# A nanobody against the phosphohistidine phosphatase SixA

The target is SixA, a phosphohistidine phosphatase from Chlorobiaceae. The site considered here is a largely helical surface, bordered by strands and loops, that mixes charged and hydrophobic side chains.

Target sequence: MKTLYLVRHAKAGWKDPAQSDFDRSLTKQGRRQAEEMSERLRKKGITPERLISSPAHRALETAEIFADTLGIERREIVQKIEIYEGGIDALAVIVRSLADEDNTVMLFGHNPMISHFVQWLTAKPAEAMNTCGIAKIELDCDHWRDTAEGSGKLVWYKFPERE

Starting nanobody: QVQLQESGGGLVQAGGSLRLSCAASGNTSSISFMGWYRQAPGKEREFVAGIAEEFTAYADSVKGRFTISRDNAKNTVYLQMNSLKPEDTAVYYCAASLRETYQSYWGQGTQVTVSS

Co-folded model of the target and the binder:
Amino acid sequence: MKTLYLVRHAKAGWKDPAQSDFDRSLTKQGRRQAEEMSERLRKKGITPERLISSPAHRALETAEIFADTLGIERREIVQKIEIYEGGIDALAVIVRSLADEDNTVMLFGHNPMISHFVQWLTAKPAEAMNTCGIAKIELDCDHWRDTAEGSGKLVWYKFPERE
Amino acid sequence: QVQLQESGGGLVQAGGSLRLSCAASGNTSSISFMGWYRQAPGKEREFVAGIAEEFTAYADSVKGRFTISRDNAKNTVYLQMNSLKPEDTAVYYCAASLRETYQSYWGQGTQVTVSS
Repeated sequence: MKTLYLVRHAKAGWKDPAQSDFDRSLTKQGRRQAEEMSERLRKKGITPERLISSPAHRALETAEIFADTLGIERREIVQKIEIYEGGIDALAVIVRSLADEDNTVMLFGHNPMISHFVQWLTAKPAEAMNTCGIAKIELDCDHWRDTAEGSGKLVWYKFPERE
Repeated sequence: QVQLQESGGGLVQAGGSLRLSCAASGNTSSISFMGWYRQAPGKEREFVAGIAEEFTAYADSVKGRFTISRDNAKNTVYLQMNSLKPEDTAVYYCAASLRETYQSYWGQGTQVTVSS
């Protein structure tokens, strides 16, 4: 069995009108969201074997906060630009290419694609994910390459409390 | 280690076609993903197309015009680019990822220029 945690990056802002979308960073609220959510995972003893992130600053910064809280070195975060721009097919390709010795993987991405990917994996309608929302998906397969539409079960969805 | 050799770039008129090739050599048995990325002047590198086994993915801007394919015997991926537009002008990079280490390898890039 493979377990996939899908995380939408925490709240980000526009600090400068000239700032590219790629360079948008977390707000203070976004940092608190990431700290809160990663701490909830740590308290439940959840320790993913691999973190995969979009390299866009808001996603990578979210992943780094999670890594710090969960005791994972930041340099261990695998960056995949196609999470930022490749649609749900790119997310499917990434997941199918994961190492089978990693049974638990956490992927940090963006709406709307990460929410659509939850829907594709479960073959069930789903609401758009909140910033720093976490969907736990169980795949009943021995190999990541067997990931397909409807091959996942949503175990739970959790998201930050209001500020 | 993995080495990637791109070929097939060049100058083409709008509406034309090109076929890019990327041959992988070295320790290729662990390659789980191969893909094409591009970077236009003054822009971020962006995803174009990727393949893992039989699964393919495309950026929205190229879907329906570009086709990625793989010859497993040669460890080579191809990008067939049809109906080319001036907006497709960029340096195109091949990349490969290893399953076990998640290590990524990149080619040196090949220029594609689409004139109007």

Residues are numbered sequentially along each chain, without an antibody numbering scheme. All structures and binding outcomes here are computed, and none is measured in the lab. Each design modifies the best one so far, the incumbent, and is compared with it.

## 1. Position 97

The first design puts glutamate in place of Ser97 in the binder's CDR3. The starting nanobody has no reliable placement on SixA, so the serine has no known partner. Carrying glutamate, the binder is predicted to attach far more firmly. Glu97 forms a salt bridge with target Lys80, which may anchor the loop. This design becomes the incumbent.

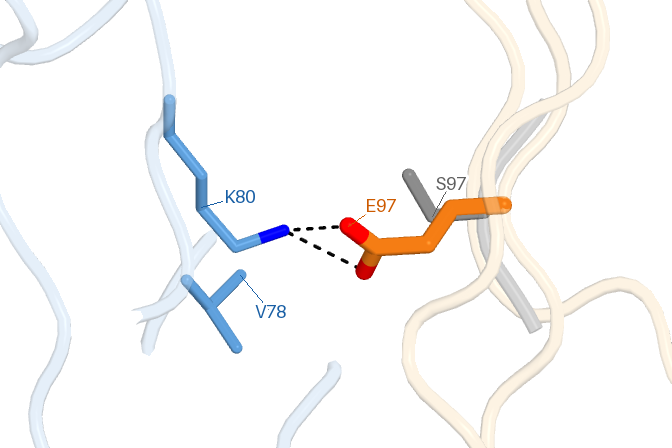
Glutamate in place of binder Ser97, by target Val78 and Lys80, with the old side chain gray, the new one orange and target residues blue. Only one of the repeated predictions is pictured each time, with dashes for its possible hydrogen bonds; the text follows the consensus of the predictions, so the two can differ.

## 2. Position 56

Serine goes in place of binder Thr56, a CDR2 residue that grazes target Asp89 and Val93. With serine, the modelled association deteriorates sharply. The faint contacts persist, while binder Arg45 loses touch with target Ile81. The local contacts do not explain so large a loss, and threonine stays.

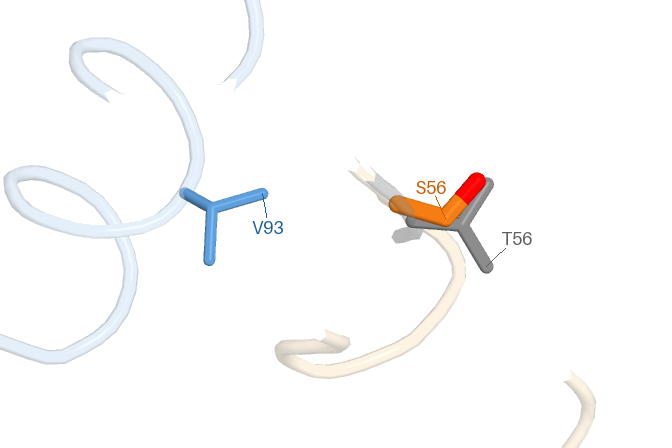
Serine in place of binder Thr56, with target Val93.

## 3. Position 102

Glutamine goes in place of binder Tyr102 in CDR3. The tyrosine rests against target Arg50, Val78, Leu98 and Ala99, and hydrogen-bonds to Asp102 and the Ala99 backbone. My guess, from the prediction, is that glutamine greatly weakens binding. The binder no longer docks convincingly, probably because a flexible amide cannot replace the ring's broad surface. Tyrosine stays.

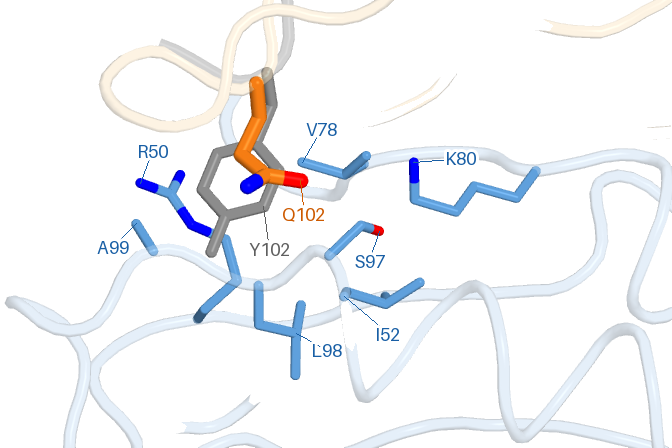
Glutamine in place of binder Tyr102, with target Arg50, Val78, Leu98 and Ala99.

## 4. Position 102

Asparagine now goes in place of Tyr102, whose ring and hydroxyl engage that same target patch. The asparagine variant is predicted to be a far weaker binder than the incumbent. Its placement is uncertain, and so short a side chain presumably cannot both cover the hydrophobic residues and reach the polar partners. It is dropped.

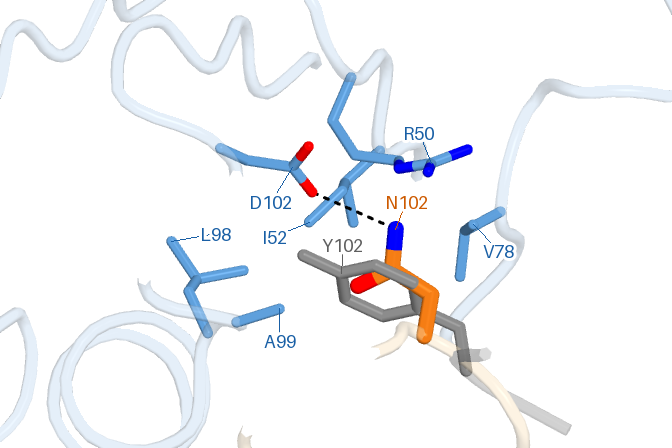
Asparagine in place of binder Tyr102, with target Arg50, Val78, Leu98 and Asp102.

## 5. Position 99

Tyrosine goes in place of binder Arg99 in CDR3. The arginine lies against target Ser97 and Ala99 and hydrogen-bonds to the backbone of Ser97 and Leu98. Should this substitution be made, recognition is expected to deteriorate badly. Tyr99 keeps only the Ala99 contact. Binder Arg45 leaves target Ile81, and binder Phe47 gains a backbone hydrogen bond to target Glu85. Arginine, which stays, is probably better suited to bonding with backbone carbonyls at a helix end.

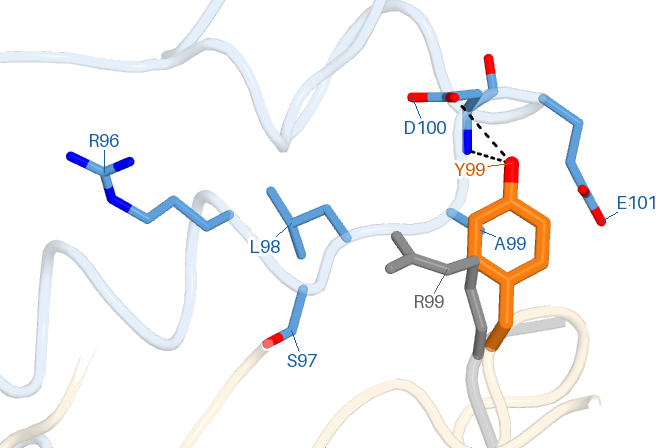
Tyrosine in place of binder Arg99, with target Ser97, Leu98 and Ala99.

## 6. Position 102

Arginine goes in place of Tyr102, which contacts target Arg50 and Asp102 among others. Carrying arginine, the binder is predicted to attach far less firmly. No dependable complex emerges. Arginine could in principle pair with the aspartate, but it lacks the aromatic ring and may be repelled by Arg50. The incumbent stands.

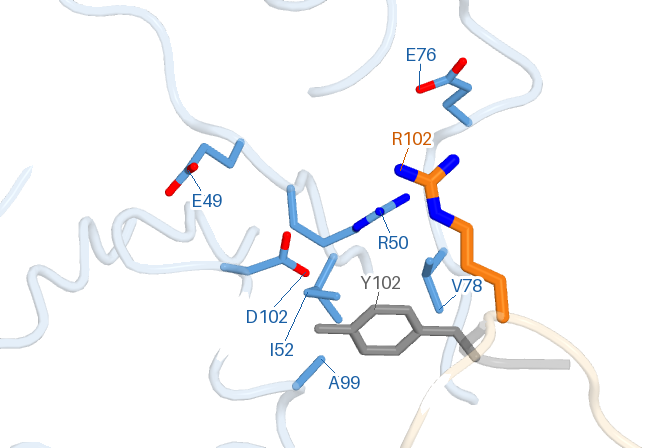
Arginine in place of binder Tyr102, laid onto the incumbent's pose, with target Arg50, Val78 and Asp102.

## 7. Position 55

Tyrosine goes in place of binder Phe55, a CDR2 residue lying against target Arg96. With tyrosine, the computed association worsens greatly. The ring still meets Arg96. Binder Ser32 gains contact with target Ser97 and the Phe47–Glu85 bond appears, but binder Arg45 leaves Ile81 and binder Arg99 loses its bond to the target Ser97 backbone. The hydroxyl may shift how the binder sits. Phenylalanine stays.

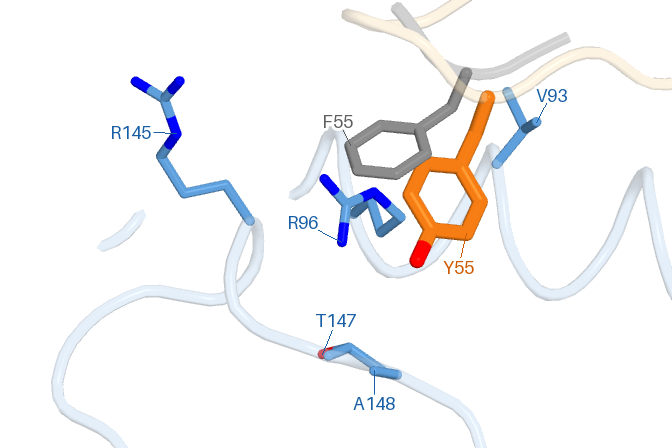
Tyrosine in place of binder Phe55, with target Val93, Arg96 and Arg145.

## 8. Positions 57, 58, 97 and 102

This design has asparagine in place of Ala57, leucine in place of Tyr58, aspartate in place of Glu97 and phenylalanine in place of Tyr102. In CDR2, Ala57 sits against target Asp89, Ala90 and Val93, and Tyr58 makes a backbone hydrogen bond to Asp89. Glu97 pairs with target Lys80, and Tyr102 covers its patch around Val78.

My guess from the model is that the set greatly weakens binding. The binder has no settled position. Aspartate shortens the reach to Lys80 and phenylalanine lacks the hydroxyl, but no single substitution can be blamed. None is kept.

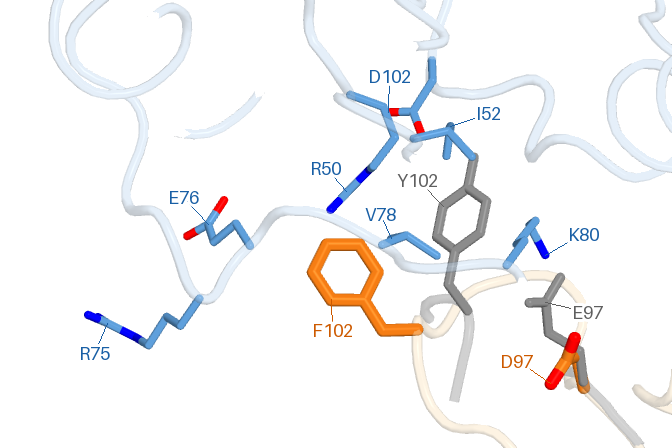
Phenylalanine in place of binder Tyr102 and aspartate in place of Glu97, laid onto the incumbent's pose, with target Arg50, Val78, Lys80 and Asp102.

## 9. Position 55

Leucine goes in place of Phe55, the ring against target Arg96. The leucine variant is predicted to bind far more weakly than the incumbent. Leu55 touches target Ala92, Val93 and Arg96, and binder Glu53 gains a salt bridge to Arg96, but the other gains and losses seen with tyrosine recur. Phenylalanine stays: its flat, unsubstituted ring may seat the binder in a way neither replacement does.

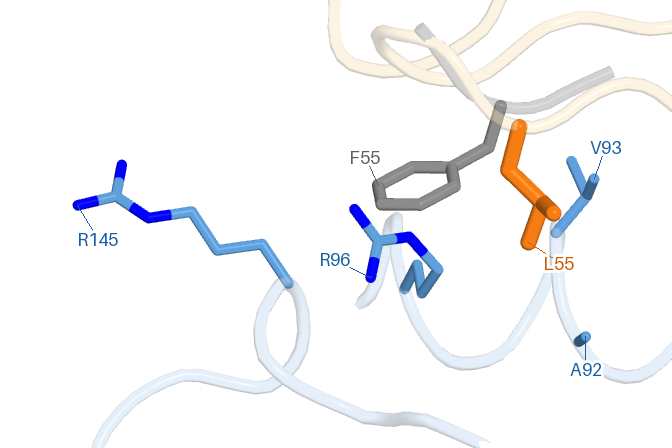
Leucine in place of binder Phe55, with target Ala92, Val93 and Arg96.

## 10. Position 32

Asparagine goes in place of binder Ser32, a CDR1 residue that only brushes target Ser97. Should this substitution be made, recognition is expected to improve. Asn32 hydrogen-bonds to target Ser97, while binder Arg99 gives up its bond to that residue's backbone. The longer amide probably spans a gap that serine cannot. This design becomes the incumbent.

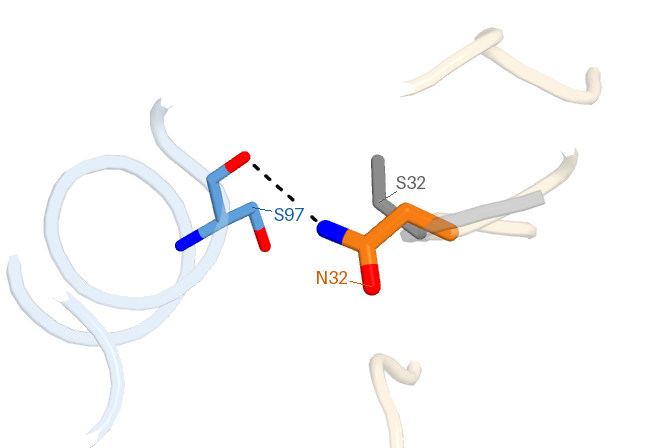
Asparagine in place of binder Ser32, with target Ser97.

## 11. Position 100

Arginine goes in place of binder Glu100, a CDR3 residue in marginal contact with target Ala99 and Glu101. Carrying arginine, the binder is predicted to attach about as firmly as before. Arg100 forms a salt bridge with Glu101, but such a pair may add little if water competes for both charges. Glutamate stays.

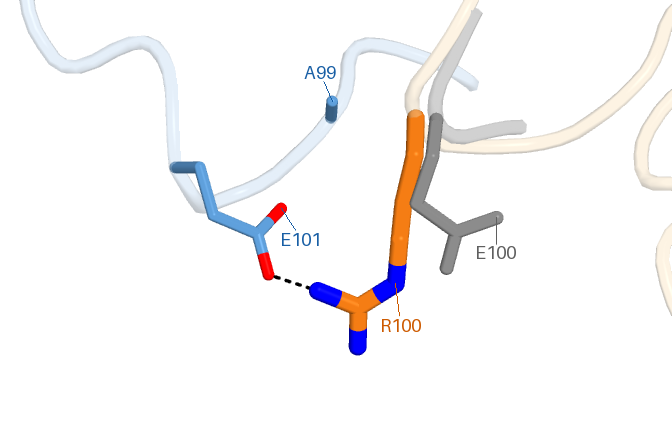
Arginine in place of binder Glu100, with target Ala99 and Glu101.

## 12. Position 57

Valine goes in place of binder Ala57, which in this incumbent contacts target Asp89 and Ala90. With valine, the modelled association deteriorates steeply. Val57 also reaches target Val93, and the Phe47–Glu85 bond appears. A branched side chain may be too bulky this close to the target helix. Alanine stays.

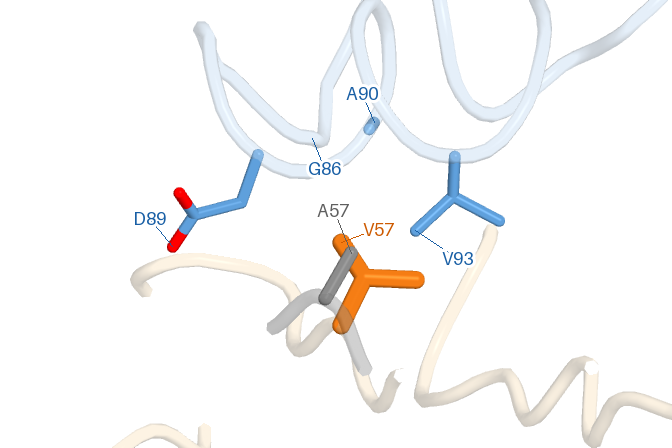
Valine in place of binder Ala57, with target Asp89, Ala90 and Val93.

## 13. Positions 53, 56, 58 and 59

CDR2 receives aspartate in place of Glu53, leucine in place of Thr56, asparagine in place of Tyr58 and asparagine in place of Ala59. Glu53 forms a salt bridge with target Arg145, and Tyr58 has its backbone bond to Asp89. Thr56 grazes target Asp89 and Val93, and Ala59 grazes Glu85.

My guess, going by the computation, is that the set weakens binding greatly. Asp53 only skims Arg145, Leu56 remains marginal, and Asn58 loses the backbone bond and just brushes target Gly86. Asn59 and the Phe47 backbone bond to Glu85, while Arg45 leaves Ile81. The lost contacts may outweigh the new ones, though individual effects cannot be separated. The set is dropped.

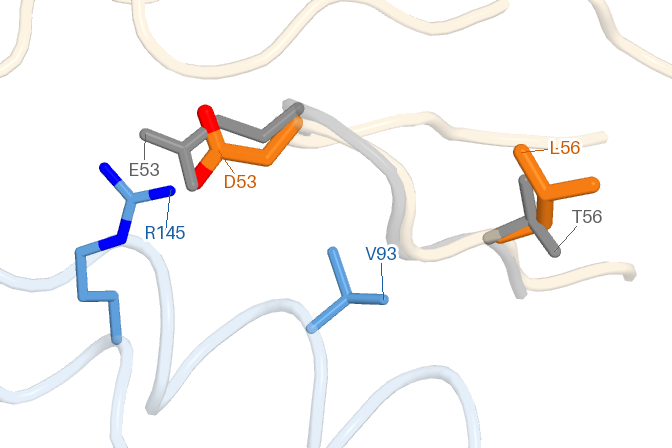
Leucine in place of binder Thr56 and aspartate in place of Glu53, with target Val93 and Arg145.

## 14. Positions 33, 52, 101 and 104

This design has tyrosine in place of Phe33, tyrosine in place of Ala52, serine in place of Thr101 and threonine in place of Ser104. Phe33 in CDR1 rests on target Val93, and Ala52 in CDR2 lightly touches target Val93 and Ser97. The two CDR3 residues make no steady contact.

The variant is predicted to be a stronger binder than the incumbent. Tyr33 keeps Val93 and adds a hydrogen bond to target Glu82, while Tyr52 lies against target Arg96 and Ser97. Ser101 and Thr104 remain uninvolved. Binder Phe47 moves from target Gly86 to Ala90, and Asn32 loses its earlier bond to target Ser97. The tyrosines plausibly supply the gain, but neither is tested alone. All four substitutions enter the incumbent.

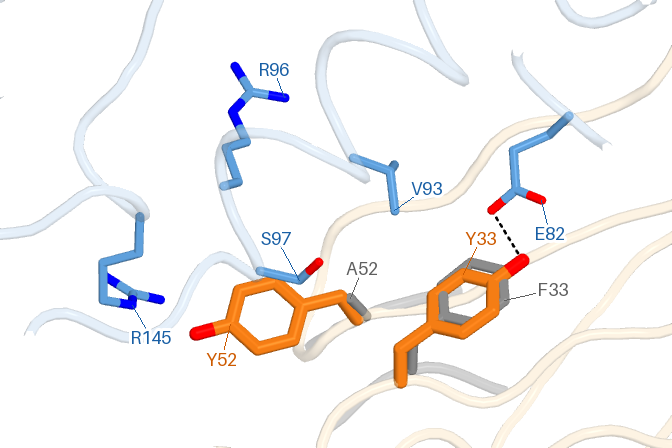
Tyrosines in place of binder Ala52 and Phe33, with target Glu82, Val93, Arg96 and Ser97.

## 15. Position 57

Valine goes in place of Ala57 in the new incumbent, where alanine touches target Asp89, Ala90 and Val93. Should this substitution be made, recognition is expected to deteriorate markedly. Val57 keeps those partners, binder Tyr33 gains packing against target Glu82, and the Phe47–Glu85 bond returns. However, Phe47 loses target Ala90 and binder Trp106 loses target Ile81, suggesting that the extra bulk displaces the framework. Alanine stays.

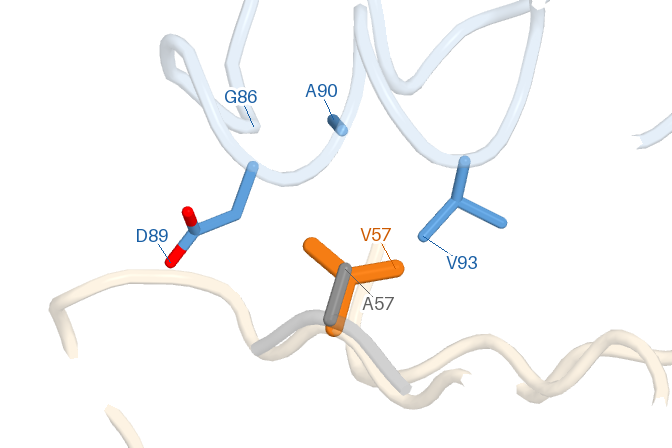
Valine in place of binder Ala57, with target Gly86, Asp89, Ala90 and Val93.

## What the target wants

The best overall is design 14, which has a confidently modelled interface and is predicted to bind far better than the start. It carries Asn32, Tyr33, Tyr52, Glu97, Ser101 and Thr104.

Final nanobody: QVQLQESGGGLVQAGGSLRLSCAASGNTSSINYMGWYRQAPGKEREFVAGIYEEFTAYADSVKGRFTISRDNAKNTVYLQMNSLKPEDTAVYYCAAELRESYQTYWGQGTQVTVSS

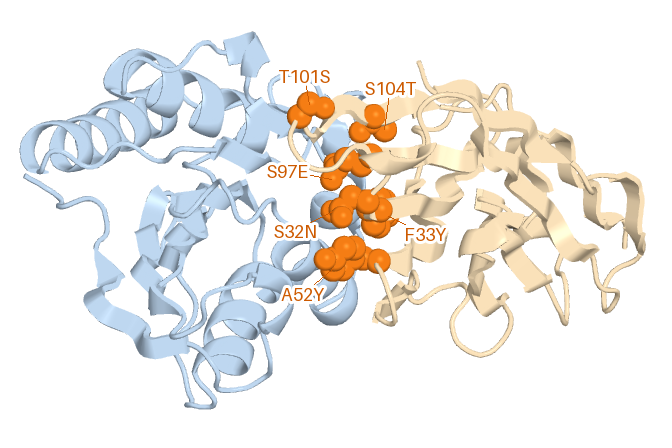
The final complex, with the target pale blue, the binder pale orange and side chains that differ from the start as orange spheres.

In CDR3, the predictions favor glutamate at position 97 to pair with target Lys80, and tyrosine at 102 to combine packing with hydrogen bonds around target Val78, Ala99 and Asp102. Arginine is preferred to tyrosine at 99, while position 100 accepts either charge.

Along the target helix from Asp89 to Ser97, they favor a small alanine at binder position 57, threonine at 56, phenylalanine at 55 and asparagine at 32, which in the final model bonds to the target Ser97 backbone. Tyrosines at 33 and 52 are favored as part of a group. Binder Glu53 and Glu54 pair with target Arg145. The framework contributes too, with Tyr37, Arg45 and Trp106 against target Ile81 and Phe47 against Glu82 and Ala90.

The predictions argue against non-aromatic polar residues at 102, valine at 57, serine at 56, and tyrosine or leucine at 55. They also discourage trading contacts at target Ile81 for new ones elsewhere: the Phe47–Glu85 bond, for instance, is gained only in designs predicted to bind much more weakly.